# Computed Mutants of a 71-Residue Minibinder Against HpaR

The target was the homoprotocatechuate degradation operon regulator HpaR, from Telluria group.

HpaR sequence: MAKKIKYRNLPNLLLKARDNVLAQFRPIISHFGLTEQQWRILRVLSDAGDLEQREISESCLILGPSLTGVLSRMEDMKLIARTRMEEDQRRVTVRMTALGEKVVDAMSPLVTQQYRNVEQAYGPEMMAEIIALMDRFNSADRNTVAQVKLPGPEQLDPEILQLLK

Starting minibinder sequence: QDMTYGQVLDAIYELADDVMLRKGLMSKEELEAEMQELEDMLEELRQKAGDEGRFEKDAANLRKIFSIIRQ

Folding the sequences together gives this model.
């Protein structure tokens, strides 16, 4: 039977690829008592220095309310500190603590070695091509994509309309 | 096996993040099943709370997140 959609399910393919890569680092992350979210935040702070909370939310793709809760938890763990701006209490600056830096320093050689293990297993040339392709893909301007014209309610089967309620 | 309050809270945030990333690939029924698991974990968090004030604050924030995911 012919497929109704001849394209690969690209979003699902990328989700599986992300999980496969992340699985290689999950044992390191959990060994240090962190969630992947918490490590993602520490990684971006390590790479960029002190950041406003909004910058972390955008860089890590974490919902604002989720990030607030995760940061509060990380502050309880003494990995980060938050400072609210006097002129605008909604602006919050986040920095790593000395303990957070020690955790990143301890994890860094393990993470680096695991990347080398992945490169050895999959091939360094393939890994370089994937990274270059993903960088190019993610740099594309999503606003240039034409949008399909969607059918109005009068063009849809009534059973479909009922599902949408 | 016997998670602390903080560990349960961490797990809820982790699952919520994962559900948010995957929601666009889920049916409505699949999403609601994931949201029910989050609600069950929130009840576990409540049962582990020693400080009602802490739980009320954490739950308020989590329910806001759950509402956003359901949108």
């Amino acid at each position: 039977m012919a497929k109704k959609i001849k394209y690969r399910n690209l979003p699902n393919l990328l989700l599986k690829a992300r999980d496969n890569v992340l699985a290689q680092f999950r044992p390191i992350i959990s060994h240090f008592g962190l969630t992947e979210q918490q490590w993602r935040i520490l990684r971006v702070l390590s790479d960029a220095g002190d950041l406003e909370q909004r910058e972390i939310s955008e860089s890590c793709l974490i919902l604002g309310p989720s990030l607030t809760g995760v940061l509060s938890r990380m502050e309880d763990m003494k990995l980060i500190a938050r400072t609210r701006m006097e002129e605008d209490q909604r602006r919050v600056t986040v920095r790593m603590t000395a303990l957070g830096e020690k955790v990143v320093d301890a994890m860094s050689p393990l993470v680096t070695q695991q990347y080398r293990n992945v490169e050895q297993a999959y091939g360094p040339e393939m890994m370089a091509e994937i990274i270059a392709l993903m960088d190019r893909f993610n740099s594309a301007d999503r606003n240039t994509v034409a949008q399909v014209k969607l059918p109005g309610p009068e063009q849809l089967d009534p059973e479909i309309l009922q599902l949408l309620k | 096996q016997d998670m602390t309050y903080g560990q349960v809270l961490d797990a809820i945030y982790e699952l919520a993040d994962d559900v948010m990333l995957r929601k666009g690939l889920m049916s409505k029924e699949e999403l609601e099943a994931e949201m029910q698991e989050l609600e069950d974990m929130l009840e576990e968090l409540r049962q582990k709370a020693g400080d009602e004030g802490r739980f009320e604050k954490d739950a308020a924030n989590l329910r806001k997140i759950f509402s956003i995911i359901r949108q």

All structures and binding outcomes reported here were computed, and none was measured by experiment.

## Y13T + M20E

The mutant Y13T + M20E, with both mutations in helix 1 of the binder, was predicted to bind far worse than the parent sequence, here the starting design, which was kept. In the parent, Tyr13 lay against HpaR Ser66, Gly69 and Val70, and Met20 rested on HpaR Leu63. The mutant could not be placed reliably on the target, so its contacts cannot be read. Thr13 is smaller and lacks the aromatic ring, while Glu20 brings charge towards a leucine. Either change could plausibly have hurt, and the pair does not separate them.

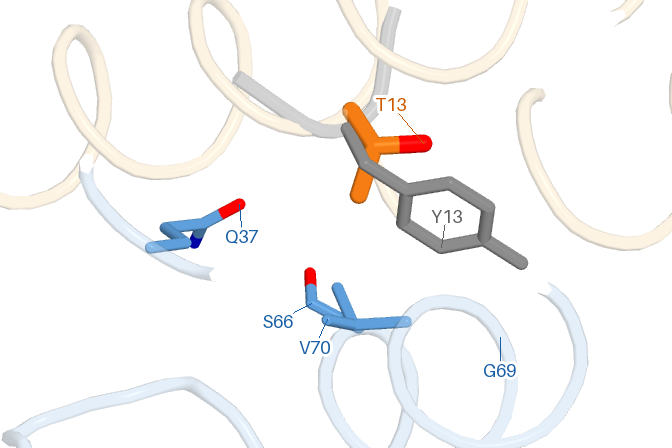
Close-up of Y13T, with the old side chain in gray, the new one in orange and HpaR residues Gln37, Ser66, Gly69 and Val70 in blue. Only one of the repeated predictions is pictured each time, with dashes for its possible hydrogen bonds; the discussion ignores those that don't recur across predictions.

## L9D + I69H

L9D + I69H, one mutation in helix 1 and one near the end of helix 3, was predicted to weaken binding by a large margin, and the parent sequence stayed in place. Leu9 had only grazed HpaR Arg73, and Ile69 had no lasting contact with the target. The mutant again had no dependable modelled position. An acidic residue might be expected to suit the positively charged Arg73, so the contacts do not explain the loss, nor do they show which mutation caused it.

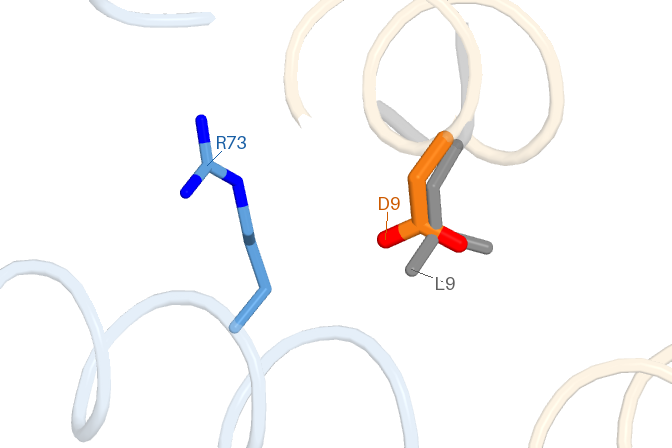
Close-up of L9D, with HpaR Arg73 drawn.

## L25H

The single mutation L25H, at the far end of helix 1, was predicted to impair binding severely, and it was not carried forward. Leu25 had rested against HpaR Pro11 in the parent sequence; no trustworthy arrangement was modelled for His25. The likely reason is polarity, since histidine is a poorer partner than leucine for a nonpolar proline.

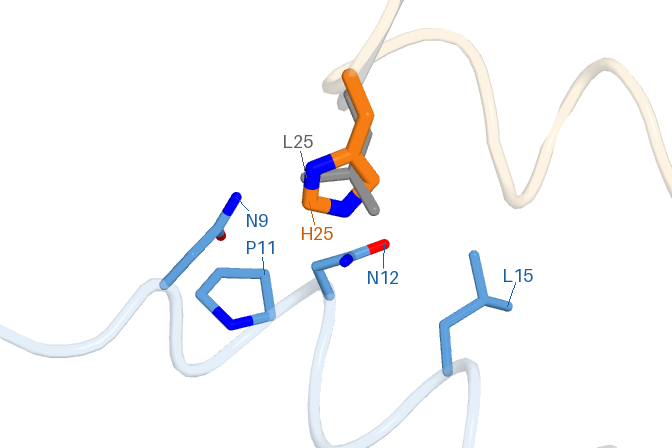
Close-up of L25H, with HpaR residues Asn9, Pro11, Asn12 and Leu15 drawn.

## L25Q + I65S

L25Q + I65S joined a mutation in helix 1 to one in helix 3. The modelled interaction became far weaker, so the parent sequence was unchanged. Before mutation, Leu25 contacted HpaR Pro11, and Ile65 lay across HpaR Pro65 and Ser66. Afterwards the prediction did not settle on a position for the binder. Both mutations replaced a greasy side chain with a polar one, which probably cost nonpolar contact, although their separate shares are unknown.

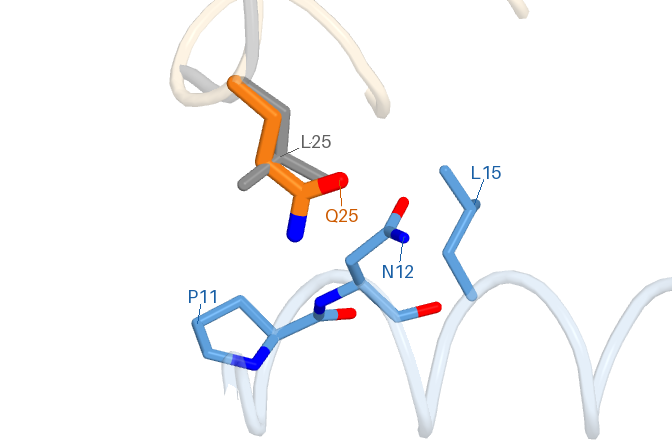
Close-up of L25Q, laid onto the earlier design's pose, with HpaR residues Pro11, Asn12 and Leu15 drawn.

## I65G

I65G, a single mutation in helix 3, was predicted to diminish binding greatly, and the parent sequence was retained. Ile65 had covered HpaR Pro65 and Ser66. Glycine has no side chain with which to replace that contact, a probable reason for the loss, and the mutant's placement on HpaR was too uncertain to interpret.

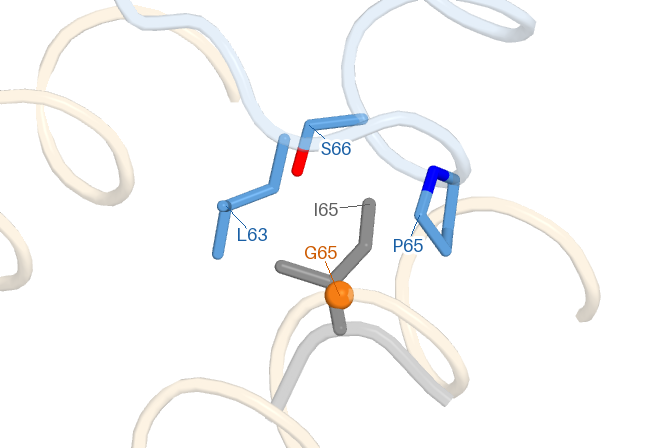
Close-up of I65G, with HpaR residues Leu63, Pro65 and Ser66 drawn.

## I65M

With I65M at the same helix 3 position, the mutant was predicted to bind worse, though without the collapse seen for glycine. The parent sequence remained. Met65 kept its contact with HpaR Ser66 but lost the one with HpaR Pro65. Nearby, the binder's Lys64 also came away from Pro65, while its Asp10 gained contact with HpaR Thr35. Methionine is nonpolar too, so the setback may reflect its different shape and poorer cover of the proline.

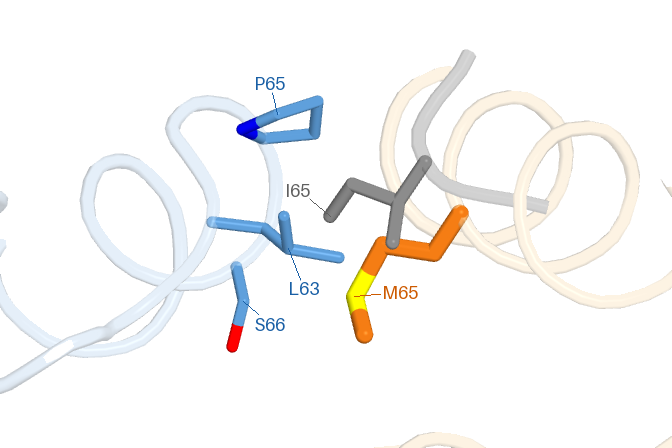
Close-up of I65M, with HpaR residues Leu63, Pro65 and Ser66 drawn.

## D17E

D17E, in the middle of helix 1, was predicted to improve binding, and this mutant became the new parent sequence. Asp17 had formed a salt bridge with HpaR Arg40 and touched HpaR Gln37, despite sitting close to the like-charged HpaR Glu36. Glu17 kept all of these relationships. Elsewhere, Asp10 gained contact with HpaR Thr35 and Lys64 lost HpaR Pro65. Glutamate carries the same charge on a longer side chain, which may serve the salt bridge better, but the contacts alone do not prove it.

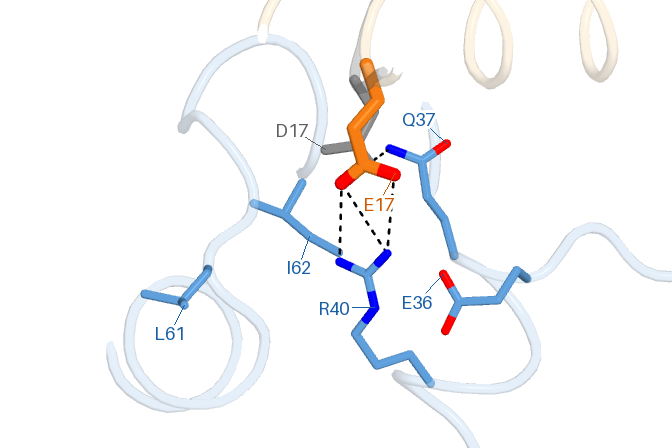
Close-up of D17E, with HpaR residues Glu36, Gln37, Arg40, Leu61 and Ile62 drawn.

## M20Y

M20Y, in helix 1, was predicted to leave binding about the same, so the D17E mutant continued as the parent sequence. Met20 no longer had a steady target contact in this parent, whereas Tyr20 settled against HpaR Leu63. A large aromatic side chain can contact leucine, but here the added contact brought no clear predicted benefit.

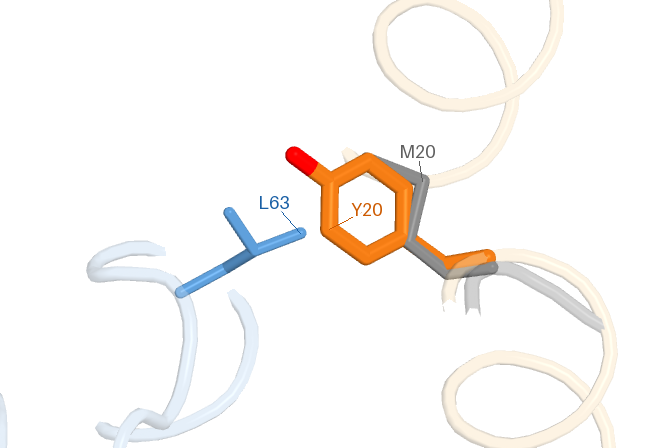
Close-up of M20Y, with HpaR Leu63 drawn.

## L9E + E17D

L9E + E17D, both in helix 1, was predicted to bind far worse than the parent sequence, which was kept. E17D simply restored the starting residue, so this mutant was the starting design plus L9E. Because the starting design had been modelled in a clear position and trailed the parent less severely, most of the loss points to L9E. Leu9 had merely skimmed HpaR Arg73. Its replacement by a charged residue was evidently poorly tolerated in the model, for reasons the contacts do not reveal.

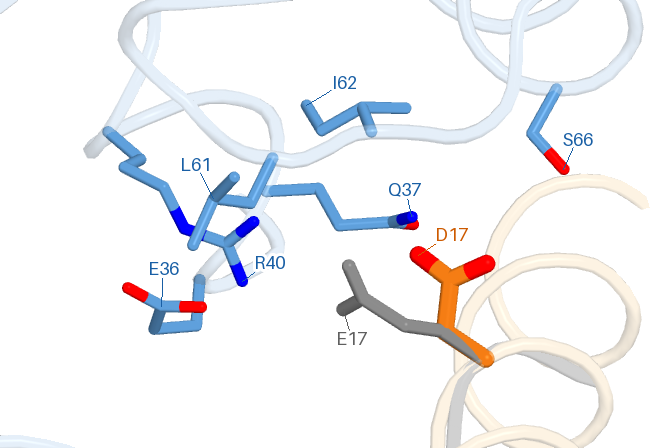
Close-up of E17D, laid onto the earlier design's pose, with HpaR residues Glu36, Gln37, Arg40, Leu61, Ile62 and Ser66 drawn.

## M20Y + I65V

M20Y + I65V, combining helix 1 and helix 3 mutations, was predicted to strengthen binding and replaced the parent sequence. Tyr20 again met HpaR Leu63, and Val65 held the same two neighbours as Ile65, HpaR Pro65 and Ser66. The side-chain hydrogen bond from Glu14 to the backbone of HpaR Glu36 was lost. As M20Y alone had changed little, the gain may come from the smaller, still branched valine or from the two mutations together.

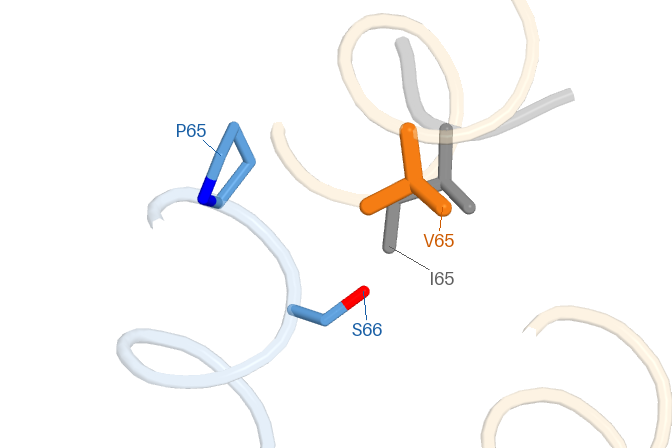
Close-up of I65V, with HpaR residues Pro65 and Ser66 drawn.

## G6Y + V65L

G6Y + V65L, in helices 1 and 3, was predicted to weaken binding, and the parent sequence stood. Gly6 had hardly met HpaR Arg73, while Tyr6 lay against it. Leu65 shifted the helix 3 contact from HpaR Pro65 to HpaR Leu63, keeping Ser66. Losing the proline contact may have mattered, as with Met65, but the paired mutations leave the cause open.

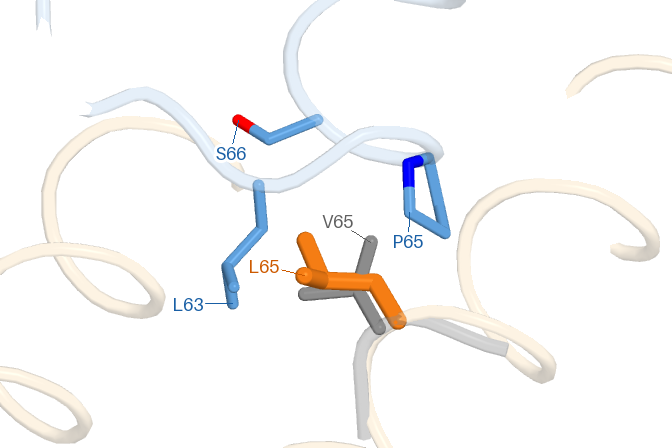
Close-up of V65L, with HpaR residues Leu63, Pro65 and Ser66 drawn.

## Y13D + E14N

For Y13D + E14N, neighbouring mutations in helix 1, the modelled interaction was much weaker, and neither was carried forward. Tyr13 had covered HpaR Ser66, Gly69 and Val70; Asp13 only brushed Gln37 and Val70. Glu14 had touched HpaR Thr35, but Asn14 held nothing steadily. The hydrogen bond from the Asn61 side chain to the backbone of HpaR Pro65 also disappeared. A small, charged aspartate is a poor substitute for an aromatic ring beside valine, a likely contributor to the loss.

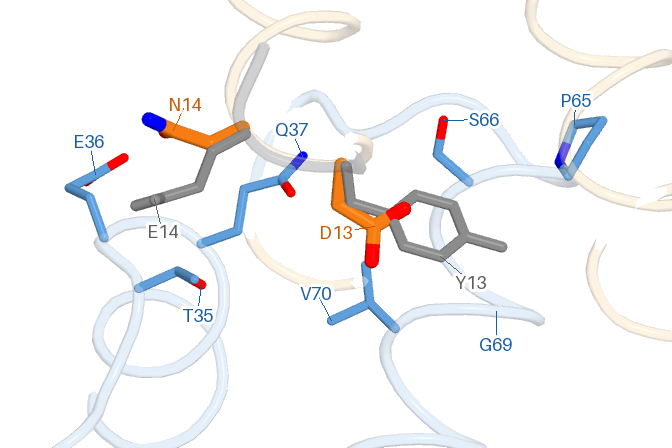
Close-up of Y13D and E14N, with HpaR residues Thr35, Glu36, Gln37, Pro65, Ser66, Gly69 and Val70 drawn.

## E37K

E37K, in helix 2, was predicted to boost binding, and it joined the parent sequence. Neither Glu37 nor Lys37 had a steady contact with HpaR. The one recorded change lay elsewhere, where the backbone of Gly6 gained a hydrogen bond to HpaR Arg73. The mutation reversed a charge, but the contacts do not show how that helped.

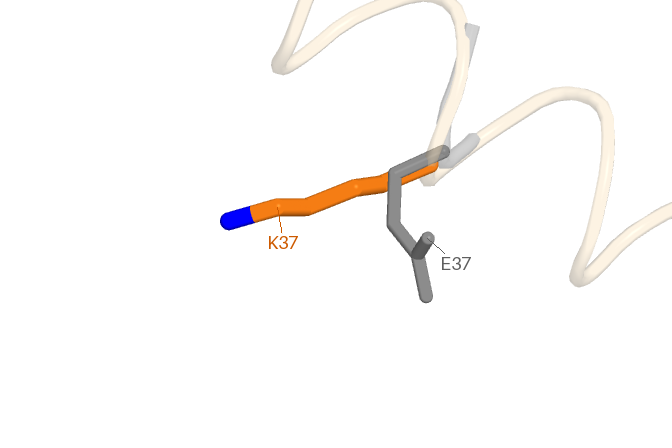
Close-up of E37K, with no target residue close enough to be drawn.

## E34Q + D58E

E34Q + D58E, in helices 2 and 3, was predicted to bind better and became the parent sequence. None of the old or new side chains steadily touched the target. Elsewhere, Leu9 now rested on HpaR Arg73, and Arg22 formed a salt bridge with HpaR Asp19 while lying near the like-charged HpaR Arg18. The Gly6 backbone hydrogen bond to Arg73 was lost. Any effect of the mutations must be indirect, and it cannot be assigned to either one.

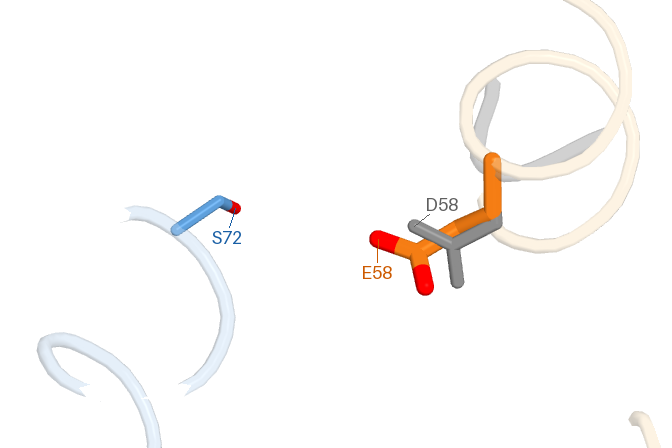
Close-up of D58E, with HpaR Ser72 drawn.

## E14Q

E14Q, in helix 1, was predicted to make no real difference to binding, so the parent sequence was kept. Glu14 had rested on HpaR Thr35, whereas Gln14 made only light contact with Thr35 and Gln37. The two side chains are similar in size, and the result suggests that a negative charge is not essential here.

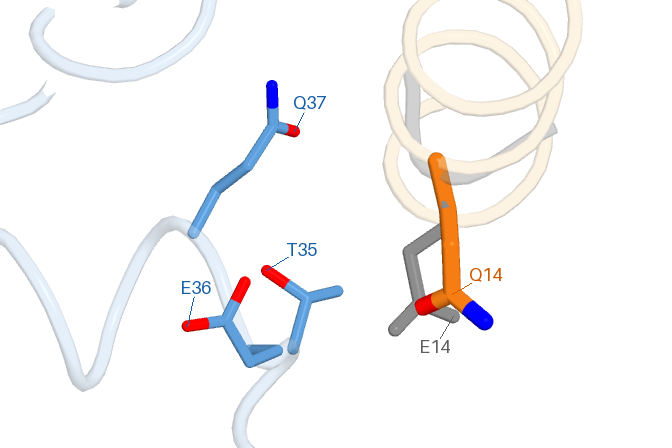
Close-up of E14Q, with HpaR residues Thr35, Glu36 and Gln37 drawn.

## G50E + V65I

G50E + V65I, a loop mutation with one in helix 3, was predicted to bind about as well as the parent sequence, which was not replaced. Neither Gly50 nor Glu50 met the target, and Ile65 kept Val65's contacts with HpaR Pro65 and Ser66. Glu14 regained its side-chain hydrogen bond to the backbone of HpaR Glu36, while Leu9 lost Arg73 and Lys64 lost Pro65. Valine and isoleucine are both branched and nonpolar, which may explain the near tie.

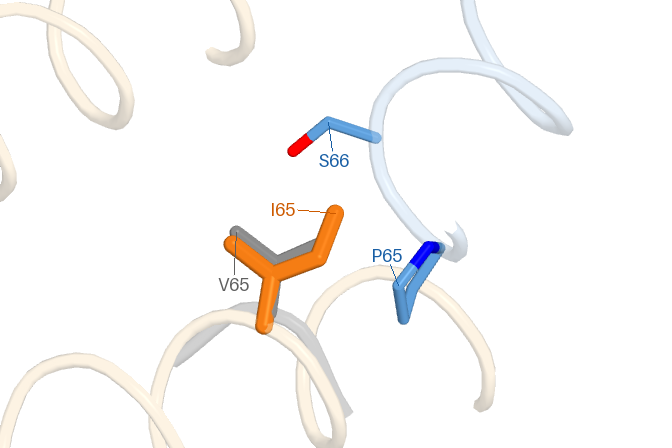
Close-up of V65I, with HpaR residues Pro65 and Ser66 drawn.

## Final Design

The E34Q + D58E mutant was the overall best and was predicted to bind far better than the starting design. It also carried D17E, M20Y, I65V and E37K.

Final minibinder sequence: QDMTYGQVLDAIYELAEDVYLRKGLMSKEELEAQMQKLEDMLEELRQKAGDEGRFEKEAANLRKVFSIIRQ

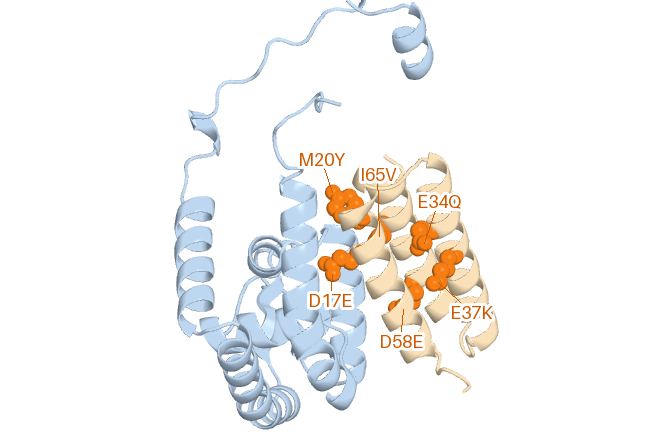
The whole final complex, with HpaR in pale blue, the binder in pale orange and the side chains that differ from the start as orange spheres.

## What HpaR Favors in a Binder

The predictions favor a mainly nonpolar contact surface on helices 1 and 3, supported by well-placed charges. Position 13 appears to need a large aromatic side chain: tyrosine covered HpaR Ser66, Gly69 and Val70, and both mutants that lost it fell sharply, though each carried a second mutation. Position 65 favors valine or isoleucine against HpaR Pro65 and Ser66. Glycine and methionine were predicted to be worse on their own, and serine and leucine appeared only in weaker pairs.

Leucine is favored at position 25, where histidine alone was damaging, and at position 9, where acidic residues should be avoided even though the contacts do not explain why. Position 20 accepted methionine or tyrosine near HpaR Leu63; glutamate there is suspect but was not tested alone.

At position 17, the predictions favor glutamate over aspartate for pairing with HpaR Arg40. Position 14 tolerated glutamate or glutamine. Asp10, Arg22, Asn61, Lys64 and Ile68 also made contacts in the final model, but they were never mutated, so their importance remains untested. Finally, E37K and the pair E34Q + D58E were predicted to help without touching HpaR, so positions outside the interface deserve testing too, without assuming a mechanism.